The target is acylphosphatase from Brochothrix: MDNLTTCEIQAYGTVQGVGFRYGTLFIARSLGLSGWVKNMPDYSVLIHVKGNKHDIITFIDKLKKGPTPSARVTKLETTWDIEPPIQTDFTIIY

The starting antibody Fv, with each chain numbered sequentially: VH: QVQLVQSGAEVKKPGASVKVSCKASGYNVLDDLFHWVRQAPGQGLEWMGRILFKIDDTKYAPRLQDRVTMTRDTSTSTVYMELSSLRSEDTAVYYCARQEIGQSIDYWGQGTTVTVSS VL: DVVMTQSPLSLPVTLGQPASISCKSSQSLLYYYGSKALHWFQQRPGQSPRRLIYKVSNRASGVPDRFSGSGSGTDFTLKISRVEAEDVGVYYCMQNLRGLYTFGQGTRLEIK

Co-folded model of the target and the binder:
Amino acid sequence: MDNLTTCEIQAYGTVQGVGFRYGTLFIARSLGLSGWVKNMPDYSVLIHVKGNKHDIITFIDKLKKGPTPSARVTKLETTWDIEPPIQTDFTIIY
Amino acid sequence: QVQLVQSGAEVKKPGASVKVSCKASGYNVLDDLFHWVRQAPGQGLEWMGRILFKIDDTKYAPRLQDRVTMTRDTSTSTVYMELSSLRSEDTAVYYCARQEIGQSIDYWGQGTTVTVSS
Amino acid sequence: DVVMTQSPLSLPVTLGQPASISCKSSQSLLYYYGSKALHWFQQRPGQSPRRLIYKVSNRASGVPDRFSGSGSGTDFTLKISRVEAEDVGVYYCMQNLRGLYTFGQGTRLEIK
Repeated sequence: MDNLTTCEIQAYGTVQGVGFRYGTLFIARSLGLSGWVKNMPDYSVLIHVKGNKHDIITFIDKLKKGPTPSARVTKLETTWDIEPPIQTDFTIIY
Repeated sequence: QVQLVQSGAEVKKPGASVKVSCKASGYNVLDDLFHWVRQAPGQGLEWMGRILFKIDDTKYAPRLQDRVTMTRDTSTSTVYMELSSLRSEDTAVYYCARQEIGQSIDYWGQGTTVTVSS
Repeated sequence: DVVMTQSPLSLPVTLGQPASISCKSSQSLLYYYGSKALHWFQQRPGQSPRRLIYKVSNRASGVPDRFSGSGSGTDFTLKISRVEAEDVGVYYCMQNLRGLYTFGQGTRLEIK
């Protein structure tokens, strides 16, 4: 069975202007995950991530608890098995 | 060997709530999605929602999202589905089903019959 | 919501003959990795559903090779090359594009 998996994560709450994307970047890189994170016009943050499923679940858990002290996640929606991001590292996109 | 064992049949009156349990055994459930799917008498399957066990992440069918709540208990490896404001059309067999992330739904519970009648 | 439409809804078949069940989605299920968001389940009389075909064409463990799945985009097909008595039941397709799951109405296969 293929151990590589993908996930789209959309974070809602106090997630823009609080270092959320930079916190996300540091966590993703520490877990060896590829993908991207960006602010959305509806004030949410959207993330596409690729890597080992256990590491992605850990990543989501850390995001849910807030990747920075100022961030507050009130809802976090996940969609598994998406089109993989083309990135080979983890980046912030605009 | 994966087993999903559901709670027993329920008879409810309109306006009440029902909570169905599904206990998983035979493996580590933490990285799994658990789905609830119902089947009204003589009808097809209707997806209600799912929960990611480890982090309590839920997603519900838009049609039911105002009435359904899914929870889990990590100490007993059990997932729950609660449906409120019951109506006669909620009479159905309720199944839990497991999905390993990156795969498809594979294991199903035995089903729990919920009957809503005056 | 993606609507899944199966045809026929009732399928009487003579033993040993082929059977074909169509499943059409209201929107394309294509995405990277070639449209893998379509699955088939079998429900025998009085039983819980079981996985039959996953990701369009992969047979689940224990499923005979007379079952095959194909399709892409909006049109998908389940085929049984030679129907046996144990194949009686209802067959459902299911899609899971973008994390929302919907089933077709089901196709009831009977031996005539």

All structures and binding effects here are computed rather than measured.

Round 1: VH D56→A/D57→R/G102→R, applied to the starting Fv, yields a far looser predicted binder. In the template (the best design so far), CDR-H2 residue D57 rests against target T78 and hydrogen-bonds to it, while VH D56 and G102 only graze target K64 and T5, respectively. The variant cannot be placed reliably. Trading a short hydrogen-bond acceptor for a long cation at VH 57 is a plausible cause, but the replacements can't be separated.

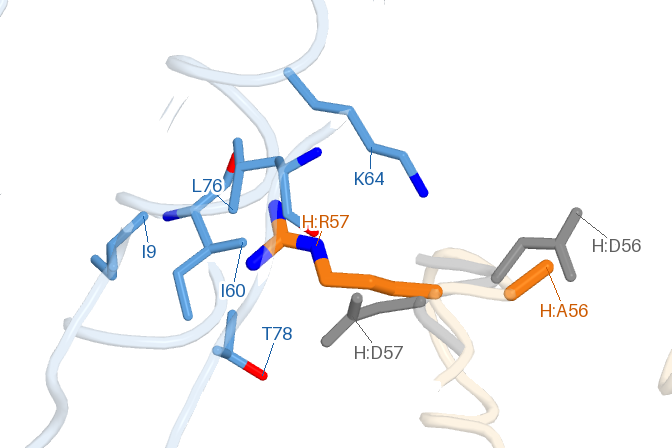
VH D57→R/D56→A near target K64, L76 and T78, with old side chains gray, new ones orange and target residues blue. In every panel, a dashed line is a polar contact in that particular model; the text counts only contacts that most of the models share.

Round 2: the binder bearing VL Y33→I/G99→R is predicted to stick far worse than the template. The replacements remove a CDR-L1 ring that lies against target P84 and add a large cation where CDR-L3 just brushes target T79. No dependable complex emerges. Aromatic rings pair well with proline, so that loss may contribute.

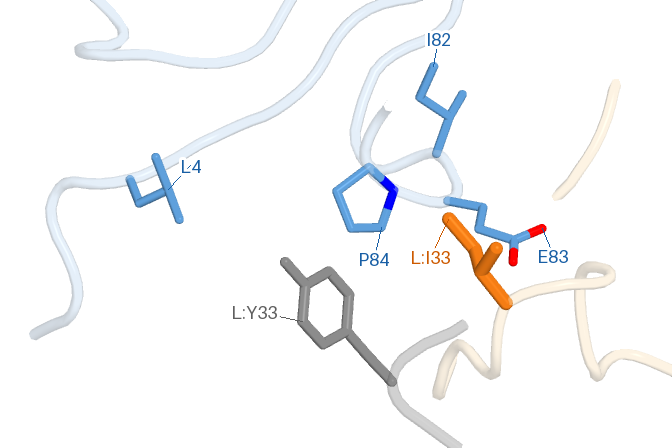
VL Y33→I, overlaid on the template pose near target I82, E83 and P84.

Round 3: the VL Y31→R change seems to do nothing much to predicted binding. The CDR-L1 tyrosine hydrogen-bonds to the backbone of target D81, whereas arginine only skims target W80 and D81. Next door, VL Y32 gains a hydrogen bond to the backbone of target I82, which may offset the loss. The starting Fv remains the template.

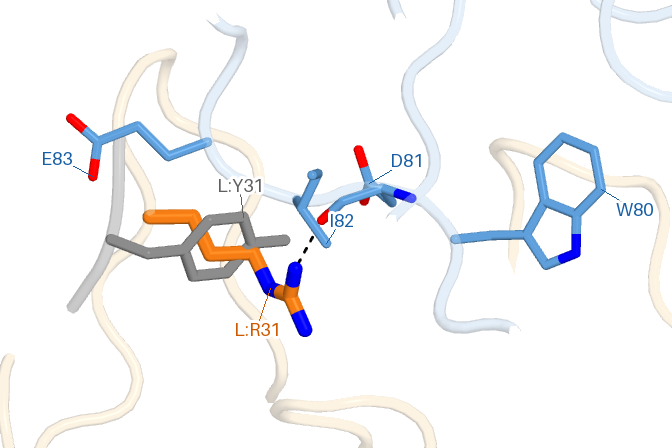
VL Y31→R beside target W80, D81, I82 and E83.

Round 4: for the binder carrying VL G99→L, modelled association is strongly disfavored relative to the template. Glycine makes only glancing contact with target T79, and with leucine the binding mode is uncertain. A branched hydrocarbon may be a poor match for this strand, since it offers nothing to the threonine hydroxyl or nearby backbone groups.

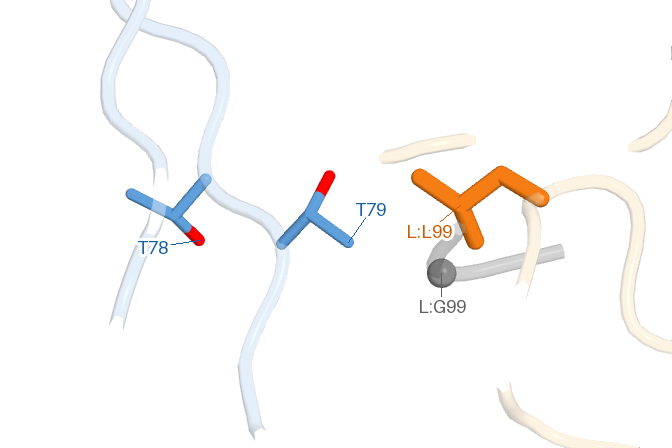
VL G99→L, overlaid on the template pose near target T78 and T79.

Round 5: in terms of predicted binding, VH I55→E/VL Y31→K makes the binder far inferior to the template. VH I55 in CDR-H2 sits against I60 and D61 on the target helix and has a backbone hydrogen bond to target K64. Glutamate would put a negative charge beside a hydrophobic residue and another acid, while the VL replacement removes the tyrosine that bonds to target D81. Either could hurt, though there is no trustworthy pose to check.

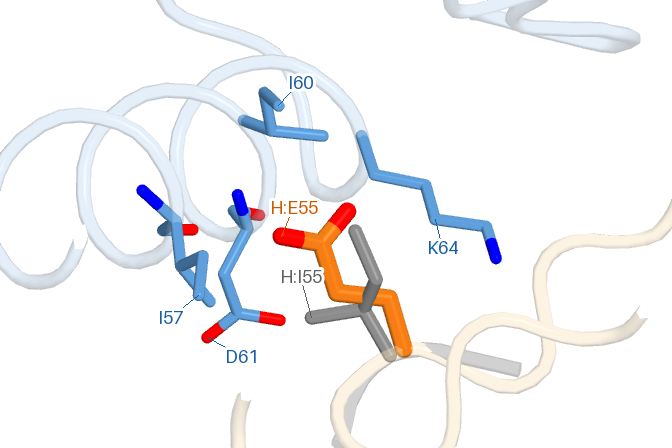
VH I55→E, overlaid on the template pose near target I57, I60, D61 and K64.

Round 6: the replacement set is VH D31→Y/D56→A, and it is predicted to outperform the template. In CDR-H1, tyrosine gives up the aspartate's hydrogen bond to target H54 but still lies against target H54 and I57. Alanine loses only a marginal contact with target K64. Elsewhere, VH L52 now meets target I57, and VH I101 meets target T5. A broad ring plausibly covers this part of the helix better than a small acid, although neither replacement is tested alone. Both go into the new template.

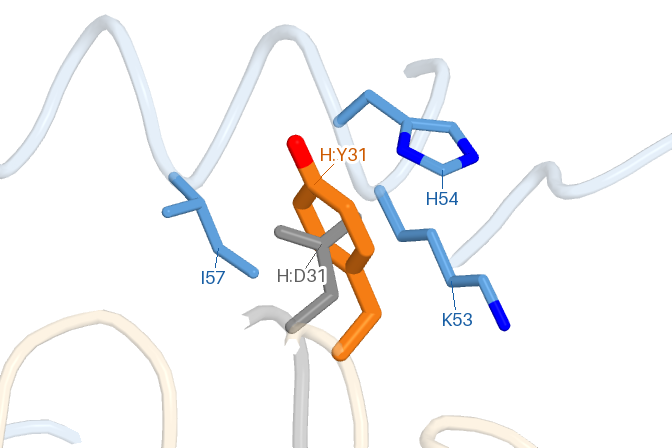
VH D31→Y beside target K53, H54 and I57.

Round 7: VH Y31→H/I101→Q, applied to this template, yields a much looser binder in the prediction. VH Y31 covers target H54 and I57, and I101 in CDR-H3 nestles among target T5, K53 and W80. The variant has no convincing placement. Both replacements are more polar, so I suspect they weaken the nonpolar packing there.

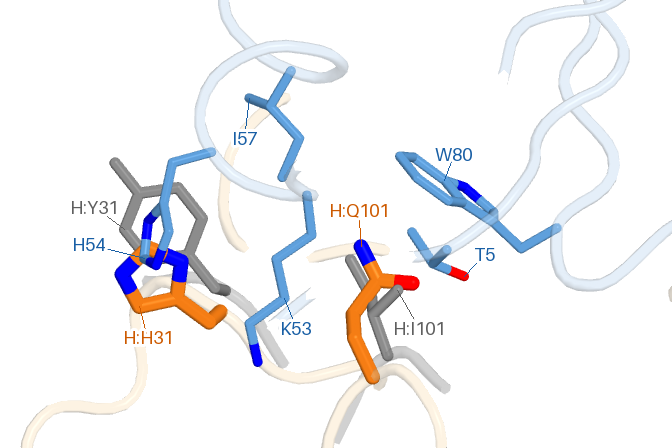
VH I101→Q/Y31→H, overlaid on the template pose near target T5, K53, H54, I57 and W80.

Round 8: the binder bearing VH R50→Y/VH G102→V/VL Y33→D is expected to stick far worse than the template. R50 in CDR-H2 hydrogen-bonds to both the backbone and side chain of target T78, which tyrosine would struggle to copy. Valine adds bulk near target T5 and D81, and aspartate replaces the ring on target P84 with a charge close to target E83. With the new geometry uncertain, all remain suspects.

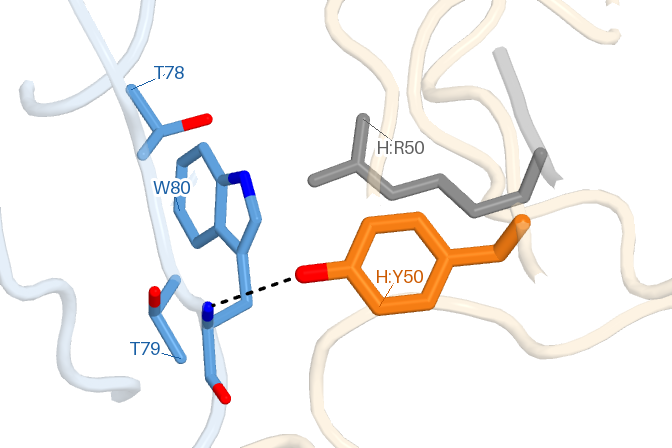
VH R50→Y near target T78, T79 and W80.

Round 9: the VL G99→E/L100→P change seems to hurt predicted binding badly. The glycine's faint contact with target T79 disappears, and neither new CDR-L3 residue holds on to the target. VH K59 also loses its hydrogen bond to the backbone of target T78. VL L100 has no steady contact to lose, so an indirect effect, such as proline reshaping the loop, is possible.

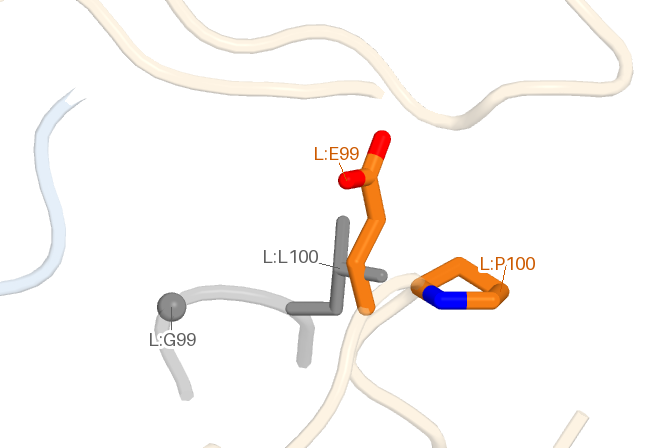
VL G99→E/L100→P, with the old binder overlaid on the new pose and no target residue close enough to draw.

Round 10: for the binder carrying VH I55→N/VL Y31→R/VL Y32→N, computed association is heavily disfavored relative to the template. In this template, both VL tyrosines merely brush target E83, while VH I55 leans on target I60 and keeps its backbone bond to target K64. A polar asparagine on that hydrophobic spot looks the likeliest problem, but it isn't isolated and the complex is poorly defined.

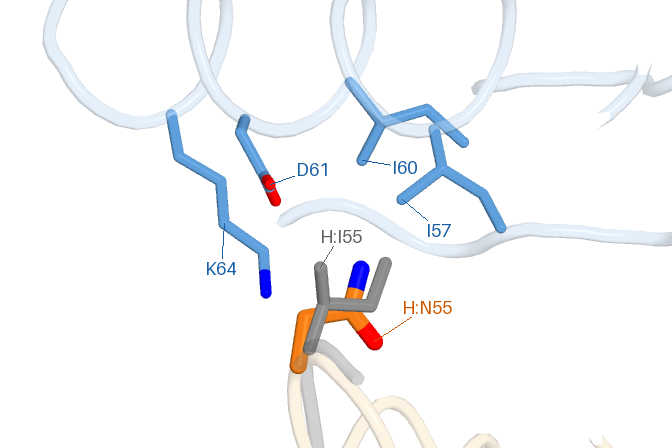
VH I55→N near target I57, I60, D61 and K64.

Round 11: as far as modelled binding goes, VH L52→W/VL G99→S leaves the binder far inferior to the template. L52 in CDR-H2 fits against both target I57 and W80, bridging helix and strand, and tryptophan may be too large for that space. Serine beside target T79 could also contribute, and no reliable pose settles the question.

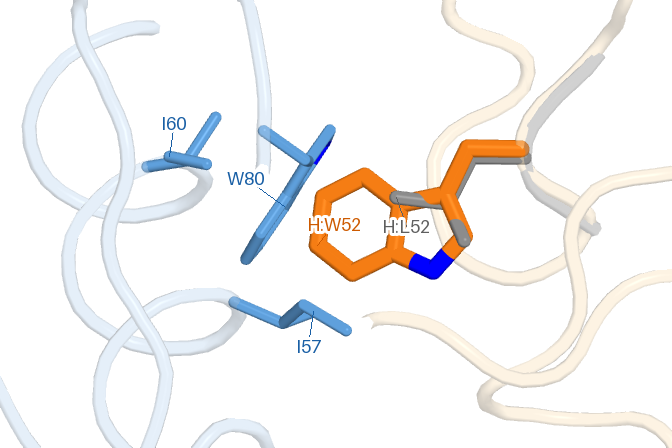
VH L52→W, overlaid on the template pose near target I57, I60 and W80.

Round 12: the sole replacement is VH D57→H, and its predicted binding falls far short of the template's. The aspartate both touches and hydrogen-bonds to target T78, whereas the histidine variant finds no settled position. A compact carboxylate probably suits the threonine hydroxyl better than a larger, nonacidic group, which also fits the arginine result in round 1.

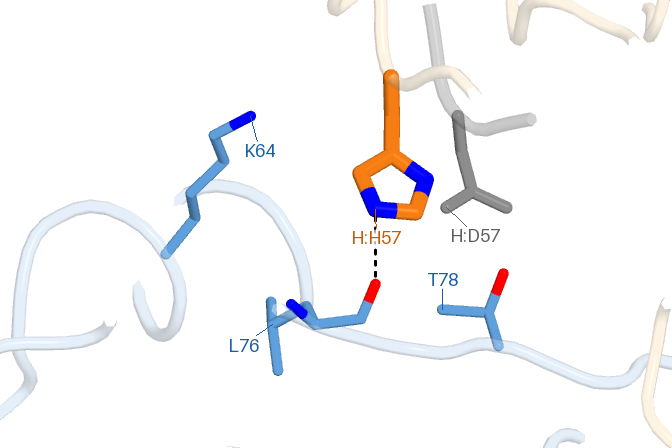
VH D57→H near target K64, L76 and T78.

Round 13: VH Y31→A/VH R50→K/VL Y33→F yields a looser predicted binder. The pose shifts. Alanine meets target K53 instead of H54 and I57, lysine scarcely reaches target T78 where arginine had hydrogen bonds, and phenylalanine lies on target E83 instead of P84. VH I55 loses its hold on target I60 and K64, and VH D57 trades its bond to target T78 for a salt bridge with target K64. VL K55 pairs with target D81 and VL Y32 meets target E8, but these gains apparently don't repay the losses.

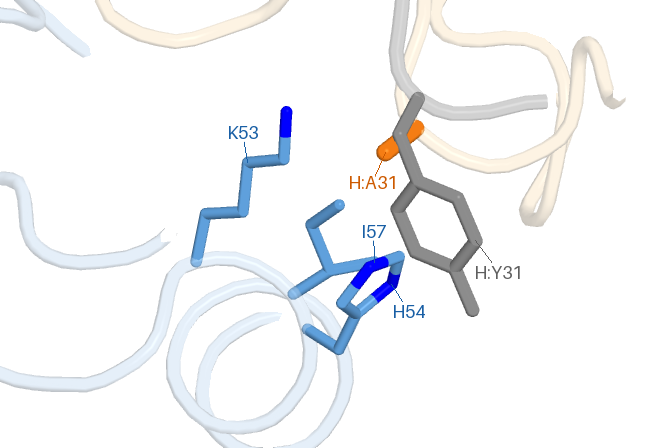
VH Y31→A beside target K53, H54 and I57.

Round 14: the binder bearing VH L30→D/VH L33→F/VL Y31→R is predicted to stick better than the template. In CDR-H1, F33 reaches target W80, where leucine made no lasting contact, and position 30 stays off the target either way. VL 31 goes from grazing target E83 to grazing D81, and VH R50 loses its bond to the side chain of target T78. The new contact between aromatic rings is an attractive explanation, but no variant isolates it. All three replacements are carried forward.

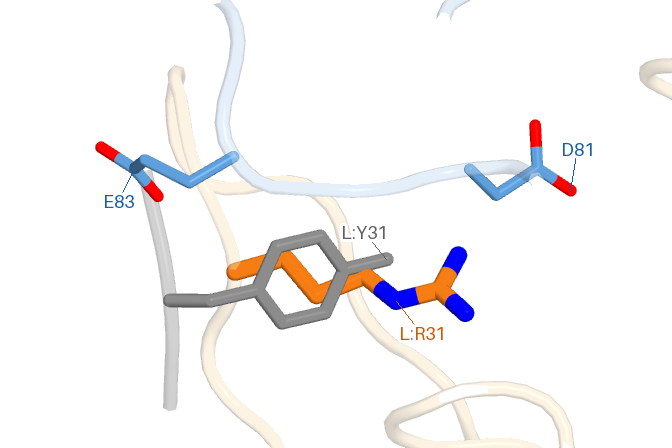
VL Y31→R near target D81 and E83.

Round 15: the VH Y31→R/R50→L/I55→L change seems to do severe harm to computed binding. It exchanges the ring on target H54 and I57 for a cation near target K53, and removes the arginine that bonds to the backbone of target T78. It also alters the branching of the side chain against target I57 and I60. The resulting complex is too uncertain to apportion blame.

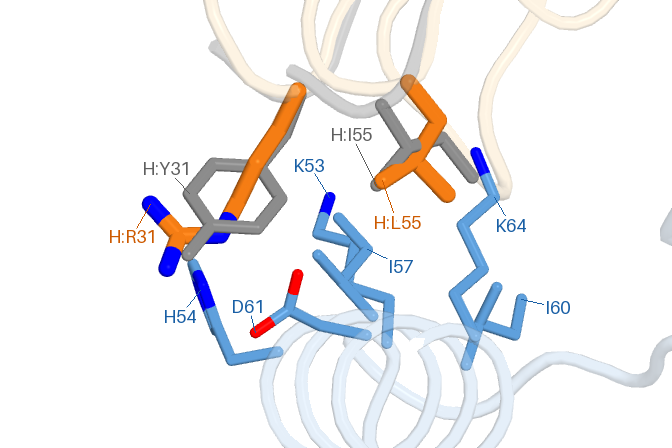
VH I55→L/Y31→R along target K53, H54, I57 and I60.

Round 16: for the binder carrying VL L100→P, predicted association is disfavored relative to the template. Neither residue steadily touches the target, so the contacts don't explain it. Proline's restricted backbone may disturb CDR-L3, which would be consistent with round 9.

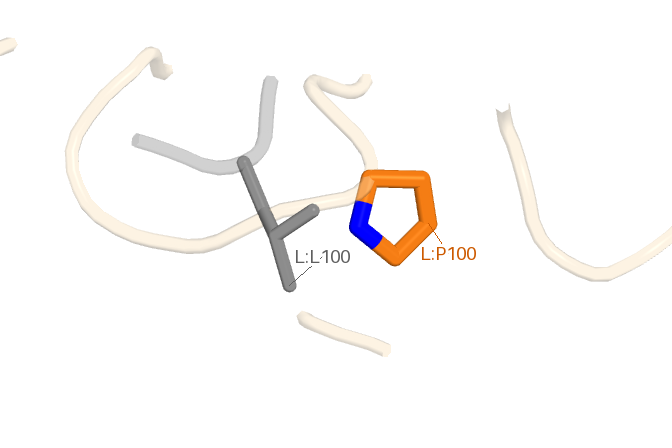
VL L100→P, with no target residue near enough to show.

Round 17: in terms of expected binding, VH I55→M makes the binder inferior to the template. Methionine still lies against target I57 and I60, but the backbone hydrogen bond to target K64 goes. So do the bond from VH R50 and the packing of VH D57 at target T78, although VH Y31 gains contact with target K53. Hydrophobicity alone seems insufficient, and isoleucine's compact, branched shape may seat CDR-H2 better.

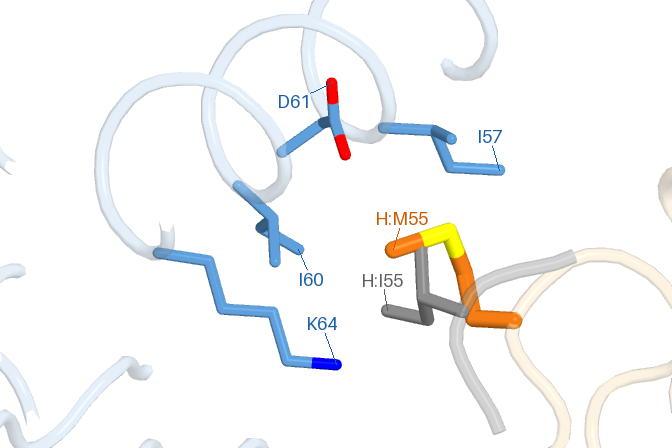
VH I55→M beside target I57, I60, D61 and K64.

Round 18: the replacement is VL G99→E, and it outperforms the template in predicted binding. Where glycine hardly reached target T79, glutamate lies along target T79 and W80 and hydrogen-bonds to the W80 backbone. Neighboring VL R98 gains a salt bridge with target E8 and contact with target T79. VH Y31 adds target K53, while VH R50 loses its remaining bond to target T78. Position 99 therefore has room for a side chain, and glutamate probably succeeds by combining packing with an acceptor that leucine lacks. Its poor showing in round 9 may reflect the accompanying proline or the earlier template. This time it is kept.

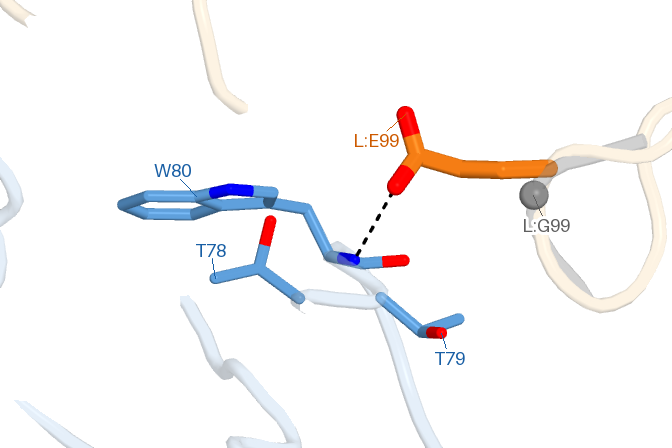
VL G99→E beside target T78, T79 and W80.

The best design combines VH L30→D/D31→Y/L33→F/D56→A with VL Y31→R/G99→E. It has a confidently modelled interface and is predicted to bind far better than the start: VH: QVQLVQSGAEVKKPGASVKVSCKASGYNVDYDFFHWVRQAPGQGLEWMGRILFKIADTKYAPRLQDRVTMTRDTSTSTVYMELSSLRSEDTAVYYCARQEIGQSIDYWGQGTTVTVSS VL: DVVMTQSPLSLPVTLGQPASISCKSSQSLLRYYGSKALHWFQQRPGQSPRRLIYKVSNRASGVPDRFSGSGSGTDFTLKISRVEAEDVGVYYCMQNLRELYTFGQGTRLEIK

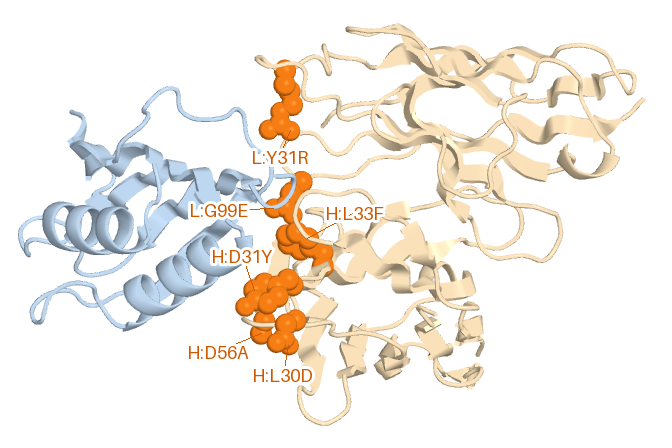
The whole final complex, with the target pale blue, the binder pale orange and side chains that differ from the start as orange spheres.

For this target, the predictions favor hydrophobic and aromatic coverage of the helix and the adjacent W80. That means a ring at VH 31 over target K53, H54 and I57, a ring at VH 33 on target W80, and aliphatic residues at VH 52 and 101 touching both I57 and W80. At VH 55, isoleucine is preferred against target I57 and I60, even over methionine.

Along the strand and the following loop, they favor well-placed polar groups. VH D57 and K59 bond to the target's T78–T79 stretch, and VL E99 bonds to the backbone of target W80. VL R98 and R31 form salt bridges with target E8 and D81, respectively, while VL Y32 and Y33 cover target E83 and P84.

The clearest things to avoid, each predicted to hurt on its own, are histidine at VH 57, methionine at VH 55, leucine at VL 99 and proline at VL 100. Polar residues at VH 55 or 101 and extra bulk at VH 52 also look unfavorable, though that evidence comes only from combined replacements.